# Fitting a minibinder to UPF0235 protein F2789_15115

Let us begin with the surface the binder covers: a short strand and the loop leading into it, parts of two helices, and a proline-rich tail. Much of it is nonpolar, with some charged residues around it. It belongs to our target, UPF0235 protein F2789_15115 from an Actinomycetes bacterium, and our sequence may be just one domain of that protein.

Here is the target: MTVDLITAVDGGVLLAVYVQPGAKRNAAVGLHDGALKLAVAAPPREGAANEAVVRLVAELFGVARRQVELVSGGLSRHKRIAVSSISVADAQGVLAAFFPPK

And here is the 81-residue binder we start from: DDYERRMRKAARALRDDDEGRYEIVAAYEDLLIVRNVNKPDDWRPVRLTKSGTLFFMQAGPDPEDAREALLRYLENLERRQ

Computed backbone of the complex, before any changes:
Amino acid sequence: MTVDLITAVDGGVLLAVYVQPGAKRNAAVGLHDGALKLAVAAPPREGAANEAVVRLVAELFGVARRQVELVSGGLSRHKRIAVSSISVADAQGVLAAFFPPK
Amino acid sequence: DDYERRMRKAARALRDDDEGRYEIVAAYEDLLIVRNVNKPDDWRPVRLTKSGTLFFMQAGPDPEDAREALLRYLENLERRQ
Repeated sequence: MTVDLITAVDGGVLLAVYVQPGAKRNAAVGLHDGALKLAVAAPPREGAANEAVVRLVAELFGVARRQVELVSGGLSRHKRIAVSSISVADAQGVLAAFFPPK
Repeated sequence: DDYERRMRKAARALRDDDEGRYEIVAAYEDLLIVRNVNKPDDWRPVRLTKSGTLFFMQAGPDPEDAREALLRYLENLERRQ
């Protein structure tokens, strides 16, 4: 399986995300098979988990909610999330704390 | 006090986290250094957001490395503004 955590796209970056549903709280907790692992505490209603993921990513990157968009995986734990108006280098800097130490 | 309430909620969440049971060792505003109570070589920087979300960063054996990782994360957030 080839998973790129961060991919350059037109106008921003695309993130590989793994979502752990049913959590007691929203959290970013590290990597899962190369994807950013997010725990979400979403109510059992349509789109709530996807909304929680978008908000969590916006908080993580310090960007406006409108800059964050679910691109794929709406019904899957494996999601692709676009963050507009940031570079790959900026995204790597933000996520460096989640990379394993050397 | 909103800060105190957030810190109490964070401490409670850290004792019952899926990644382990953590204690807060140091705190400055919303920046935390936590240690796994069952794994003394497991130190993690954690950011507590105003919404109450916890951003757990990579675990490591040295608390000073955890502090440095947290500061670099915040620098990168501020640089984009």

Every structure and every effect on binding here comes from a computer model's assessment of the interface, not from measurement. At each step, a script mutates the working design, meaning the best so far, and we compare the two. Mutations are always in the binder.

## The binder's strands, second helix and 16–18 loop

Step 1 combines p.Phe55Trp, in the fourth strand, with p.Tyr73Lys, in the second helix. The model cannot place the starting design reliably, so neither old residue has known contacts. The predicted effect is negative. The variant's position is uncertain too, leaving no contacts to explain why.

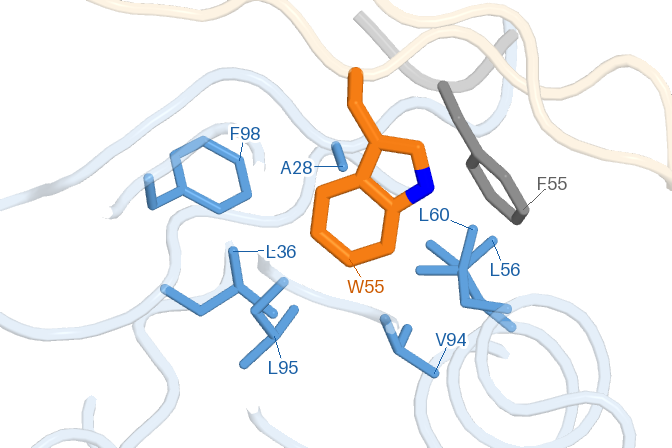
Here p.Phe55Trp appears near target Ala28, Leu56, Leu60 and Phe98, with the old side chain gray, the new one orange and target residues blue. These views use one predicted model apiece and draw its polar contacts as dashes; the description keeps to bonds found in a majority of the models.

Step 2, p.Asp18Gln, removes a negative charge from a loop position with no known partner. The modelled interaction gets weaker, and the binder still has no dependable placement.

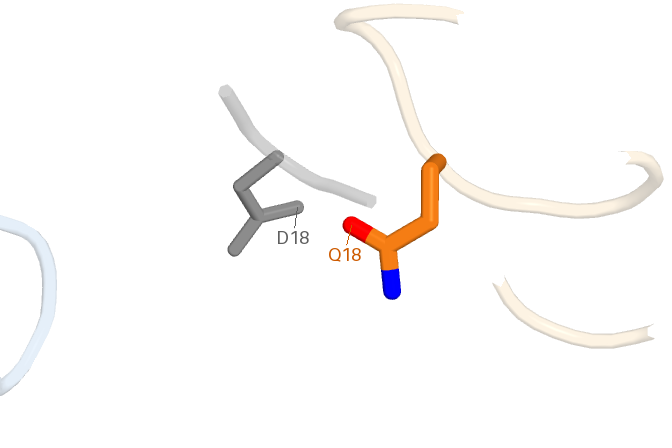
This is p.Asp18Gln, with the old binder laid onto the new pose and no target residue near enough to draw.

In step 3, p.Phe56Ala strips a ring from the fourth strand and p.Asn76Asp adds a charge to the second helix, both at positions without established contacts. The pair has a negative predicted effect, and no trustworthy complex emerges to tell us why.

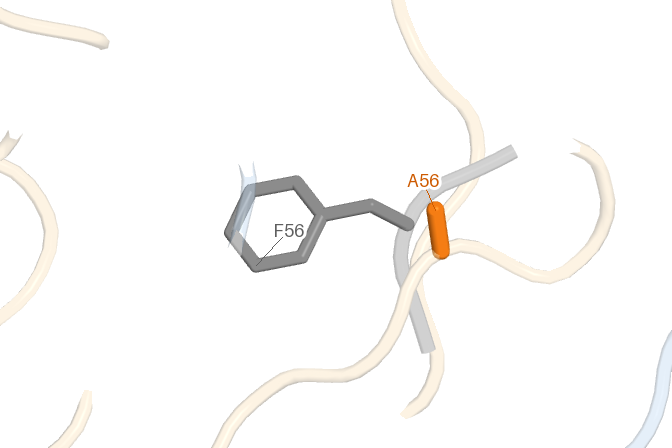
We see p.Phe56Ala, with the old binder overlaid on the new pose and no target residue within drawing range.

Step 4 trades one greasy side chain for another in the same strand and helix, through p.Phe55Leu and p.Leu77Phe. Their old partners are unknown. We get a weaker modelled interaction, with the docking still unresolved.

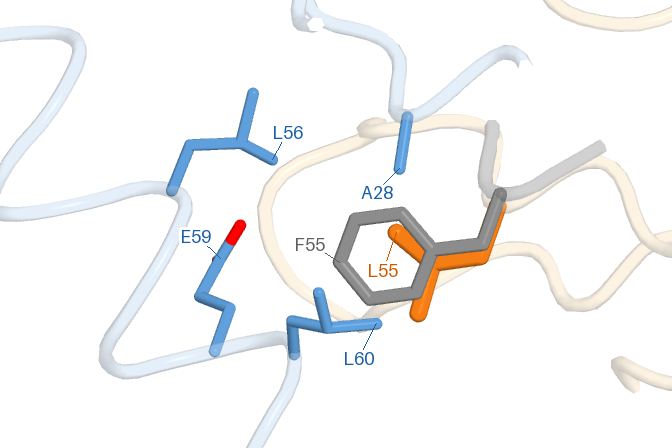
The mutation p.Phe55Leu is drawn with target Ala28, Leu56, Glu59 and Leu60.

For step 5, p.Pro45Leu in the third strand accompanies p.Phe56Arg, again with no known contacts to lose. The predicted effect is negative and the placement remains doubtful, so we keep the starting design.

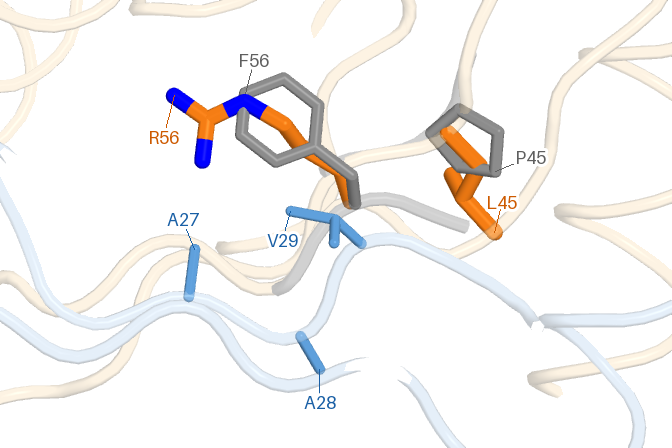
This view of p.Phe56Arg and p.Pro45Leu includes target Ala27, Ala28 and Val29.

Step 6 is p.Asp17Tyr, which replaces a loop acid of unknown contacts with an aromatic ring. The modelled interaction gets stronger, and this becomes the working design. Now we have a credible complex, with Tyr17 resting against target Ala27 and Val29. A ring probably covers these small nonpolar residues better than a water-loving carboxylate can. Alongside, the binder's fourth strand pairs with the target's strand through backbone hydrogen bonds.

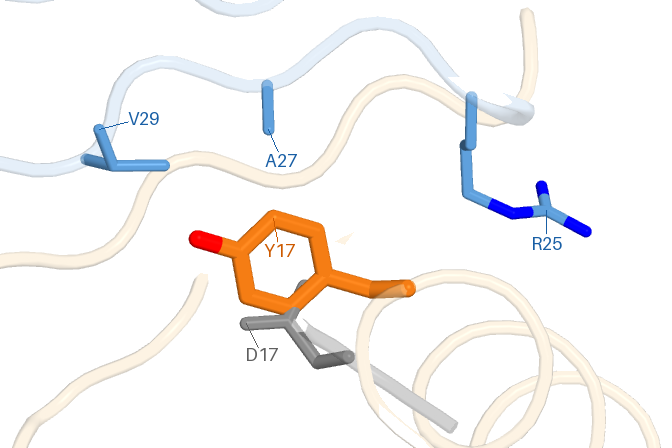
Here is p.Asp17Tyr beside target Arg25, Ala27 and Val29.

## Along the target's strand and its 90–98 helix

Step 7 brings p.Tyr73Ala and p.Asn76Leu. Binder Tyr73 only grazes target Ala97, while Asn76 lies against target Gly93 and hydrogen-bonds to its backbone. The predicted effect is negative, and the placement becomes uncertain. Leucine's side chain cannot make that bond, though losing the tyrosine ring could matter as well.

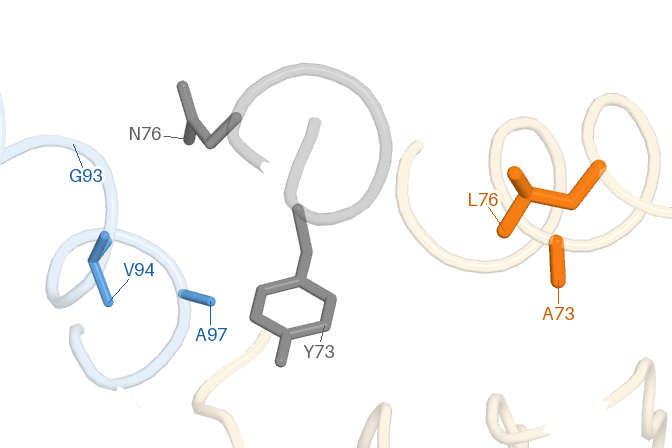
The p.Asn76Leu and p.Tyr73Ala variant is laid onto the earlier pose, by target Gly93, Val94 and Ala97.

Step 8 makes p.Leu54Asn and p.Phe56Val. Binder Leu54 leans on target Arg25 and shares backbone hydrogen bonds with Asn26 and Ala28. Binder Phe56 covers target Ala27 and Val29, its backbone bonded to Ala28. The modelled interaction gets much weaker, with no reliable pose left. Both new residues could still pair through their backbones, so lost nonpolar cover is a plausible cause.

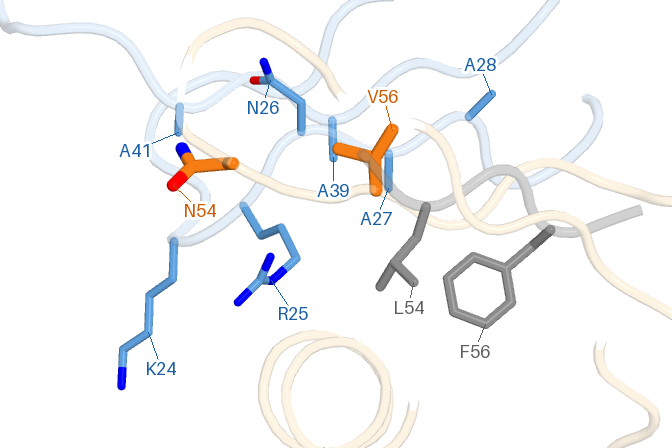
Overlaid on the earlier pose, p.Phe56Val and p.Leu54Asn appear with the target stretch from Lys24 to Ala28.

Step 9 joins p.Arg12Leu, in the first helix, to p.Tyr73Met. The old residues merely brush target Arg25 and Ala97, respectively. The predicted effect comes out negative, and the docking is again doubtful. Such light contacts explain little.

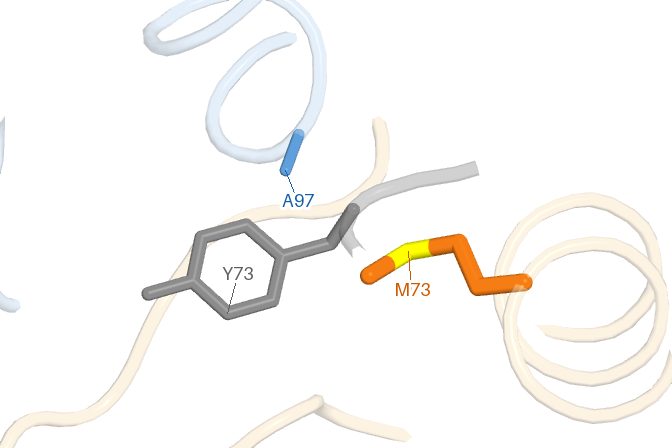
We see p.Tyr73Met near target Ala97, with the variant set on the earlier pose.

Step 10 pairs p.Phe56Arg with p.Ala59Val. Binder Phe56 sits over target Ala27 and Val29, and the loop residue Ala59 just reaches target Pro101. The predicted effect is strongly negative, and the model cannot settle the complex. Losing the ring or crowding the loop might be responsible, but we cannot separate them.

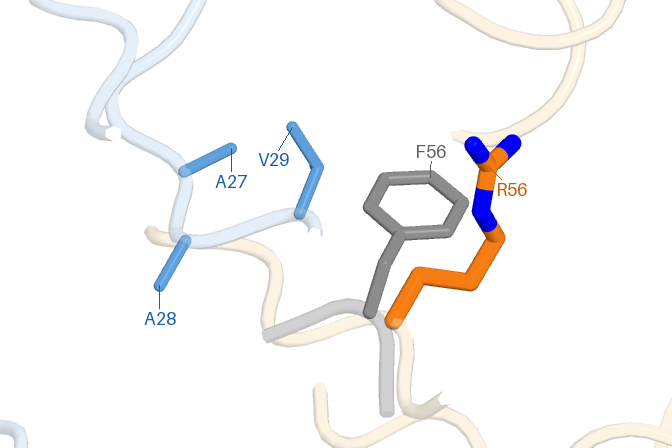
This shows p.Phe56Arg with target Ala27, Ala28 and Val29.

## Target Arg25 and the patch around Ile86

Step 11, p.Asp16His, changes a loop residue that forms a salt bridge with target Arg25. The modelled interaction weakens and the pose becomes unreliable. Histidine has no negative charge to offer, which likely matters in this arrangement.

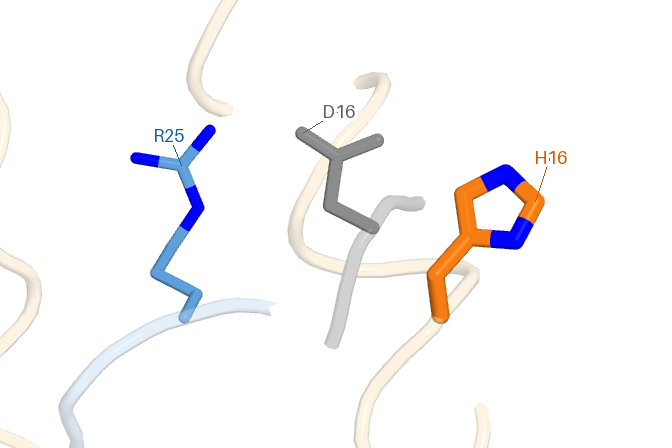
Here p.Asp16His faces target Arg25, with the variant laid onto the earlier pose.

Step 12 is p.Arg80Trp, near the end of the second helix, where the arginine touches target Phe61 and hydrogen-bonds to its backbone. The predicted effect is about neutral, so Arg80 stays. Tryptophan instead lies against target Val63, Ile86, Asp90 and Val94, and this mostly nonpolar contact may simply offset the lost bond.

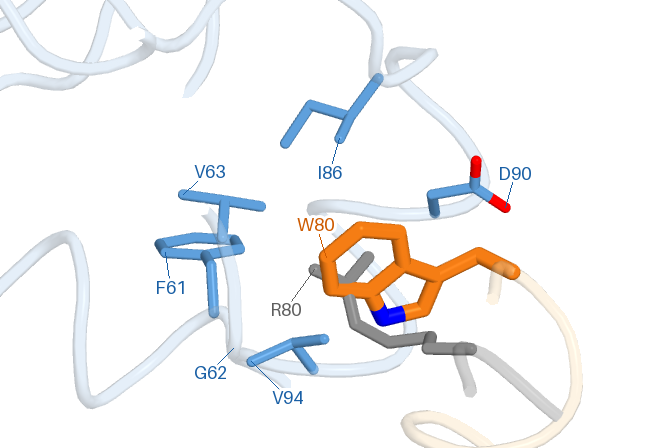
The mutation p.Arg80Trp is shown among target Phe61, Val63, Ile86, Asp90 and Val94.

Step 13 makes p.Leu54Arg alone, at the residue that rests on target Arg25 and pairs with the backbone of Asn26 and Ala28. We see a far weaker modelled interaction and no dependable placement. A positive charge beside Arg25 may be repelled. More broadly, both this step and step 8 suggest that the position prefers a nonpolar side chain.

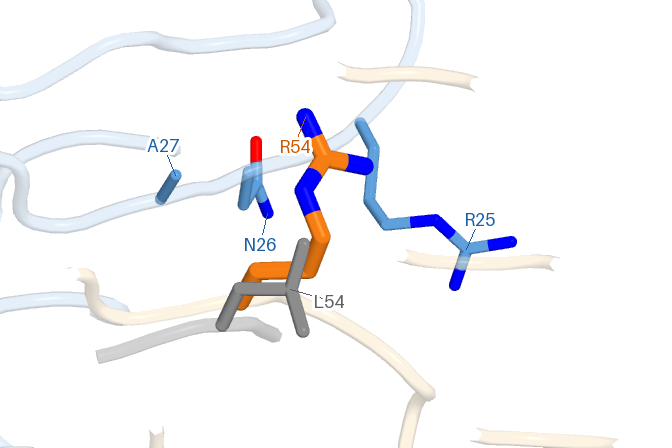
Set on the earlier pose, p.Leu54Arg appears with target Arg25, Asn26 and Ala27.

## The paired strand and its flanking loops

Step 14 combines p.Phe56Arg with p.Met57Phe. Binder Phe56 covers target Ala27 and Val29, while Met57, in the following loop, contacts target Ala97 and Phe98. The modelled interaction gets much stronger, and both mutations enter the working design.

Arg56 keeps the backbone bond to target Ala28, still touches Val29, and adds a hydrogen bond to Val29's backbone. Phe57 keeps the methionine's partners, and its rigid ring may fit them better. The surroundings shift too: binder Arg47 bonds to the backbone of target Glu59, binder Thr53 settles against Glu59, and binder Leu54 moves from target Arg25 to Ala27. Binder Arg44 gives up its bond to Val29's backbone, and the Asp16 salt bridge disappears, so that bridge is dispensable here.

Remember that Arg56 also appeared in steps 5 and 10, with other companions and negative predicted effects. Neither mutation is tested alone, so the credit goes to the pair.

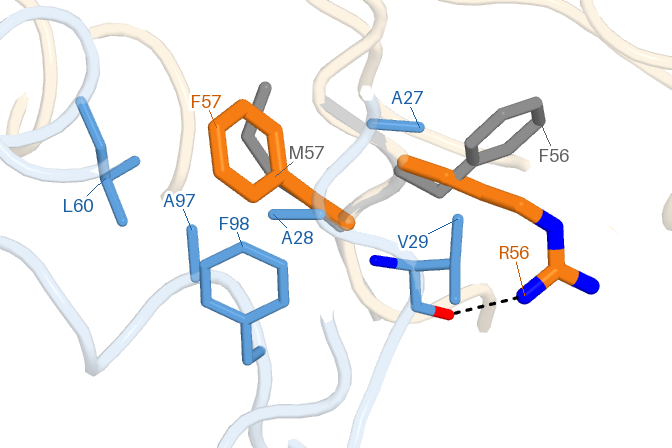
We see p.Phe56Arg and p.Met57Phe with target Ala27, Ala28, Val29, Leu60, Ala97 and Phe98.

Step 15 introduces p.Thr53Asp and p.Gln58Phe. Binder Thr53 touches target Asn26 and Glu59, hydrogen-bonding to the latter. Binder Gln58 lies along target Phe98, Phe99 and Pro100, with a backbone bond to Ala97. The predicted effect is sharply negative, and the pose is no longer trustworthy. Aspartate could repel Glu59, or the ring could crowd the target's tail.

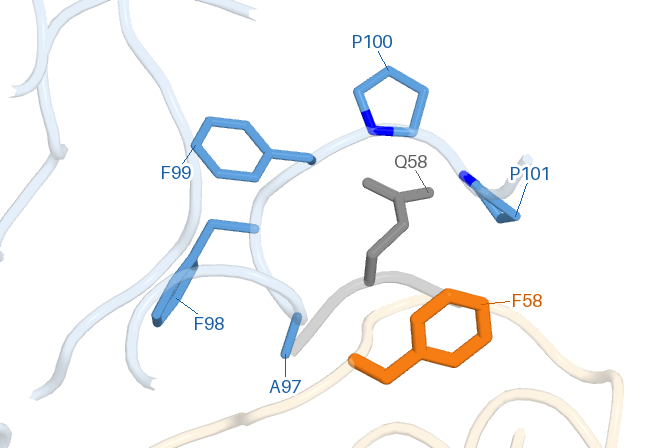
This is p.Gln58Phe beside the target stretch from Ala97 to Pro101.

Step 16 makes p.Arg6Ala and p.Ser51Asn. Binder Arg6, in the first helix, has no lasting target contact, and the loop residue Ser51 skims target Glu59. The modelled interaction is essentially unchanged, and neither mutation is kept. Ala6 makes no steady contact either, while Asn51 hydrogen-bonds to Glu59, perhaps merely replacing a bond to water.

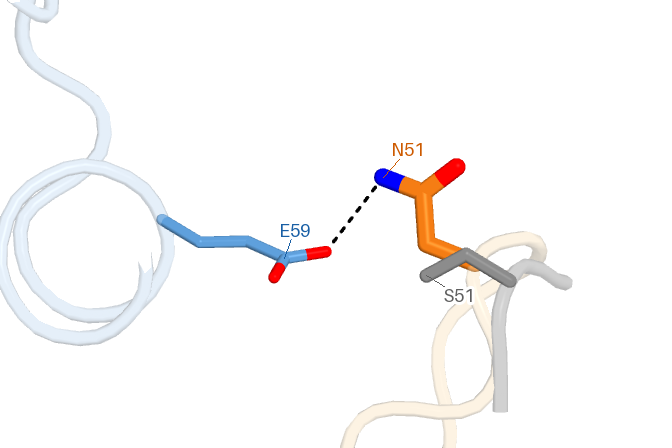
Here p.Ser51Asn is drawn with target Glu59.

## The interface as a whole

The best design comes from step 14 and carries p.Asp17Tyr, p.Phe56Arg and p.Met57Phe. Its modelled interaction is far stronger than the starting design's, and its interface is predicted with confidence.

Its sequence is: DDYERRMRKAARALRDYDEGRYEIVAAYEDLLIVRNVNKPDDWRPVRLTKSGTLFRFQAGPDPEDAREALLRYLENLERRQ

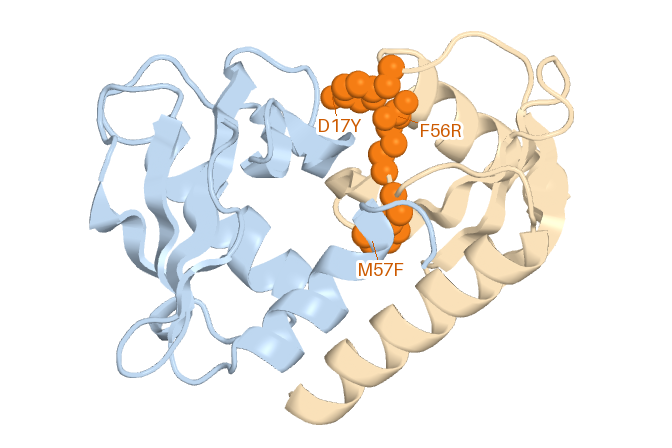
The whole final complex has the target in pale blue, the binder in pale orange, and side chains that differ from the start as orange spheres.

So what does this target want? The predictions favor a binder strand whose backbone, at positions 54 and 56, pairs with target Asn26 and Ala28. They favor nonpolar cover around it: leucine at 54 on target Ala27, a ring at 17 on Val29, and Phe55 against target Ala28, Leu56 and Leu60. Arginine at 56 is favored together with phenylalanine at 57, which meets target Ala97 and Phe98.

They also favor keeping the binder's polar contacts, although these are not tested singly: Thr53 with target Glu59, Gln58 along the tail, and Asn76 against Gly93. In the best design, binder Tyr73 and Arg80 bond to the backbones of target Leu60 and Phe61, and binder Arg79 forms a salt bridge with target Asp90.

The predictions argue against arginine at 54, against making both 54 and 56 smaller or more polar, and against an acid at 53 combined with a ring at 58. And as positions 51 and 80 suggest, a new contact at the rim need not bring any predicted gain.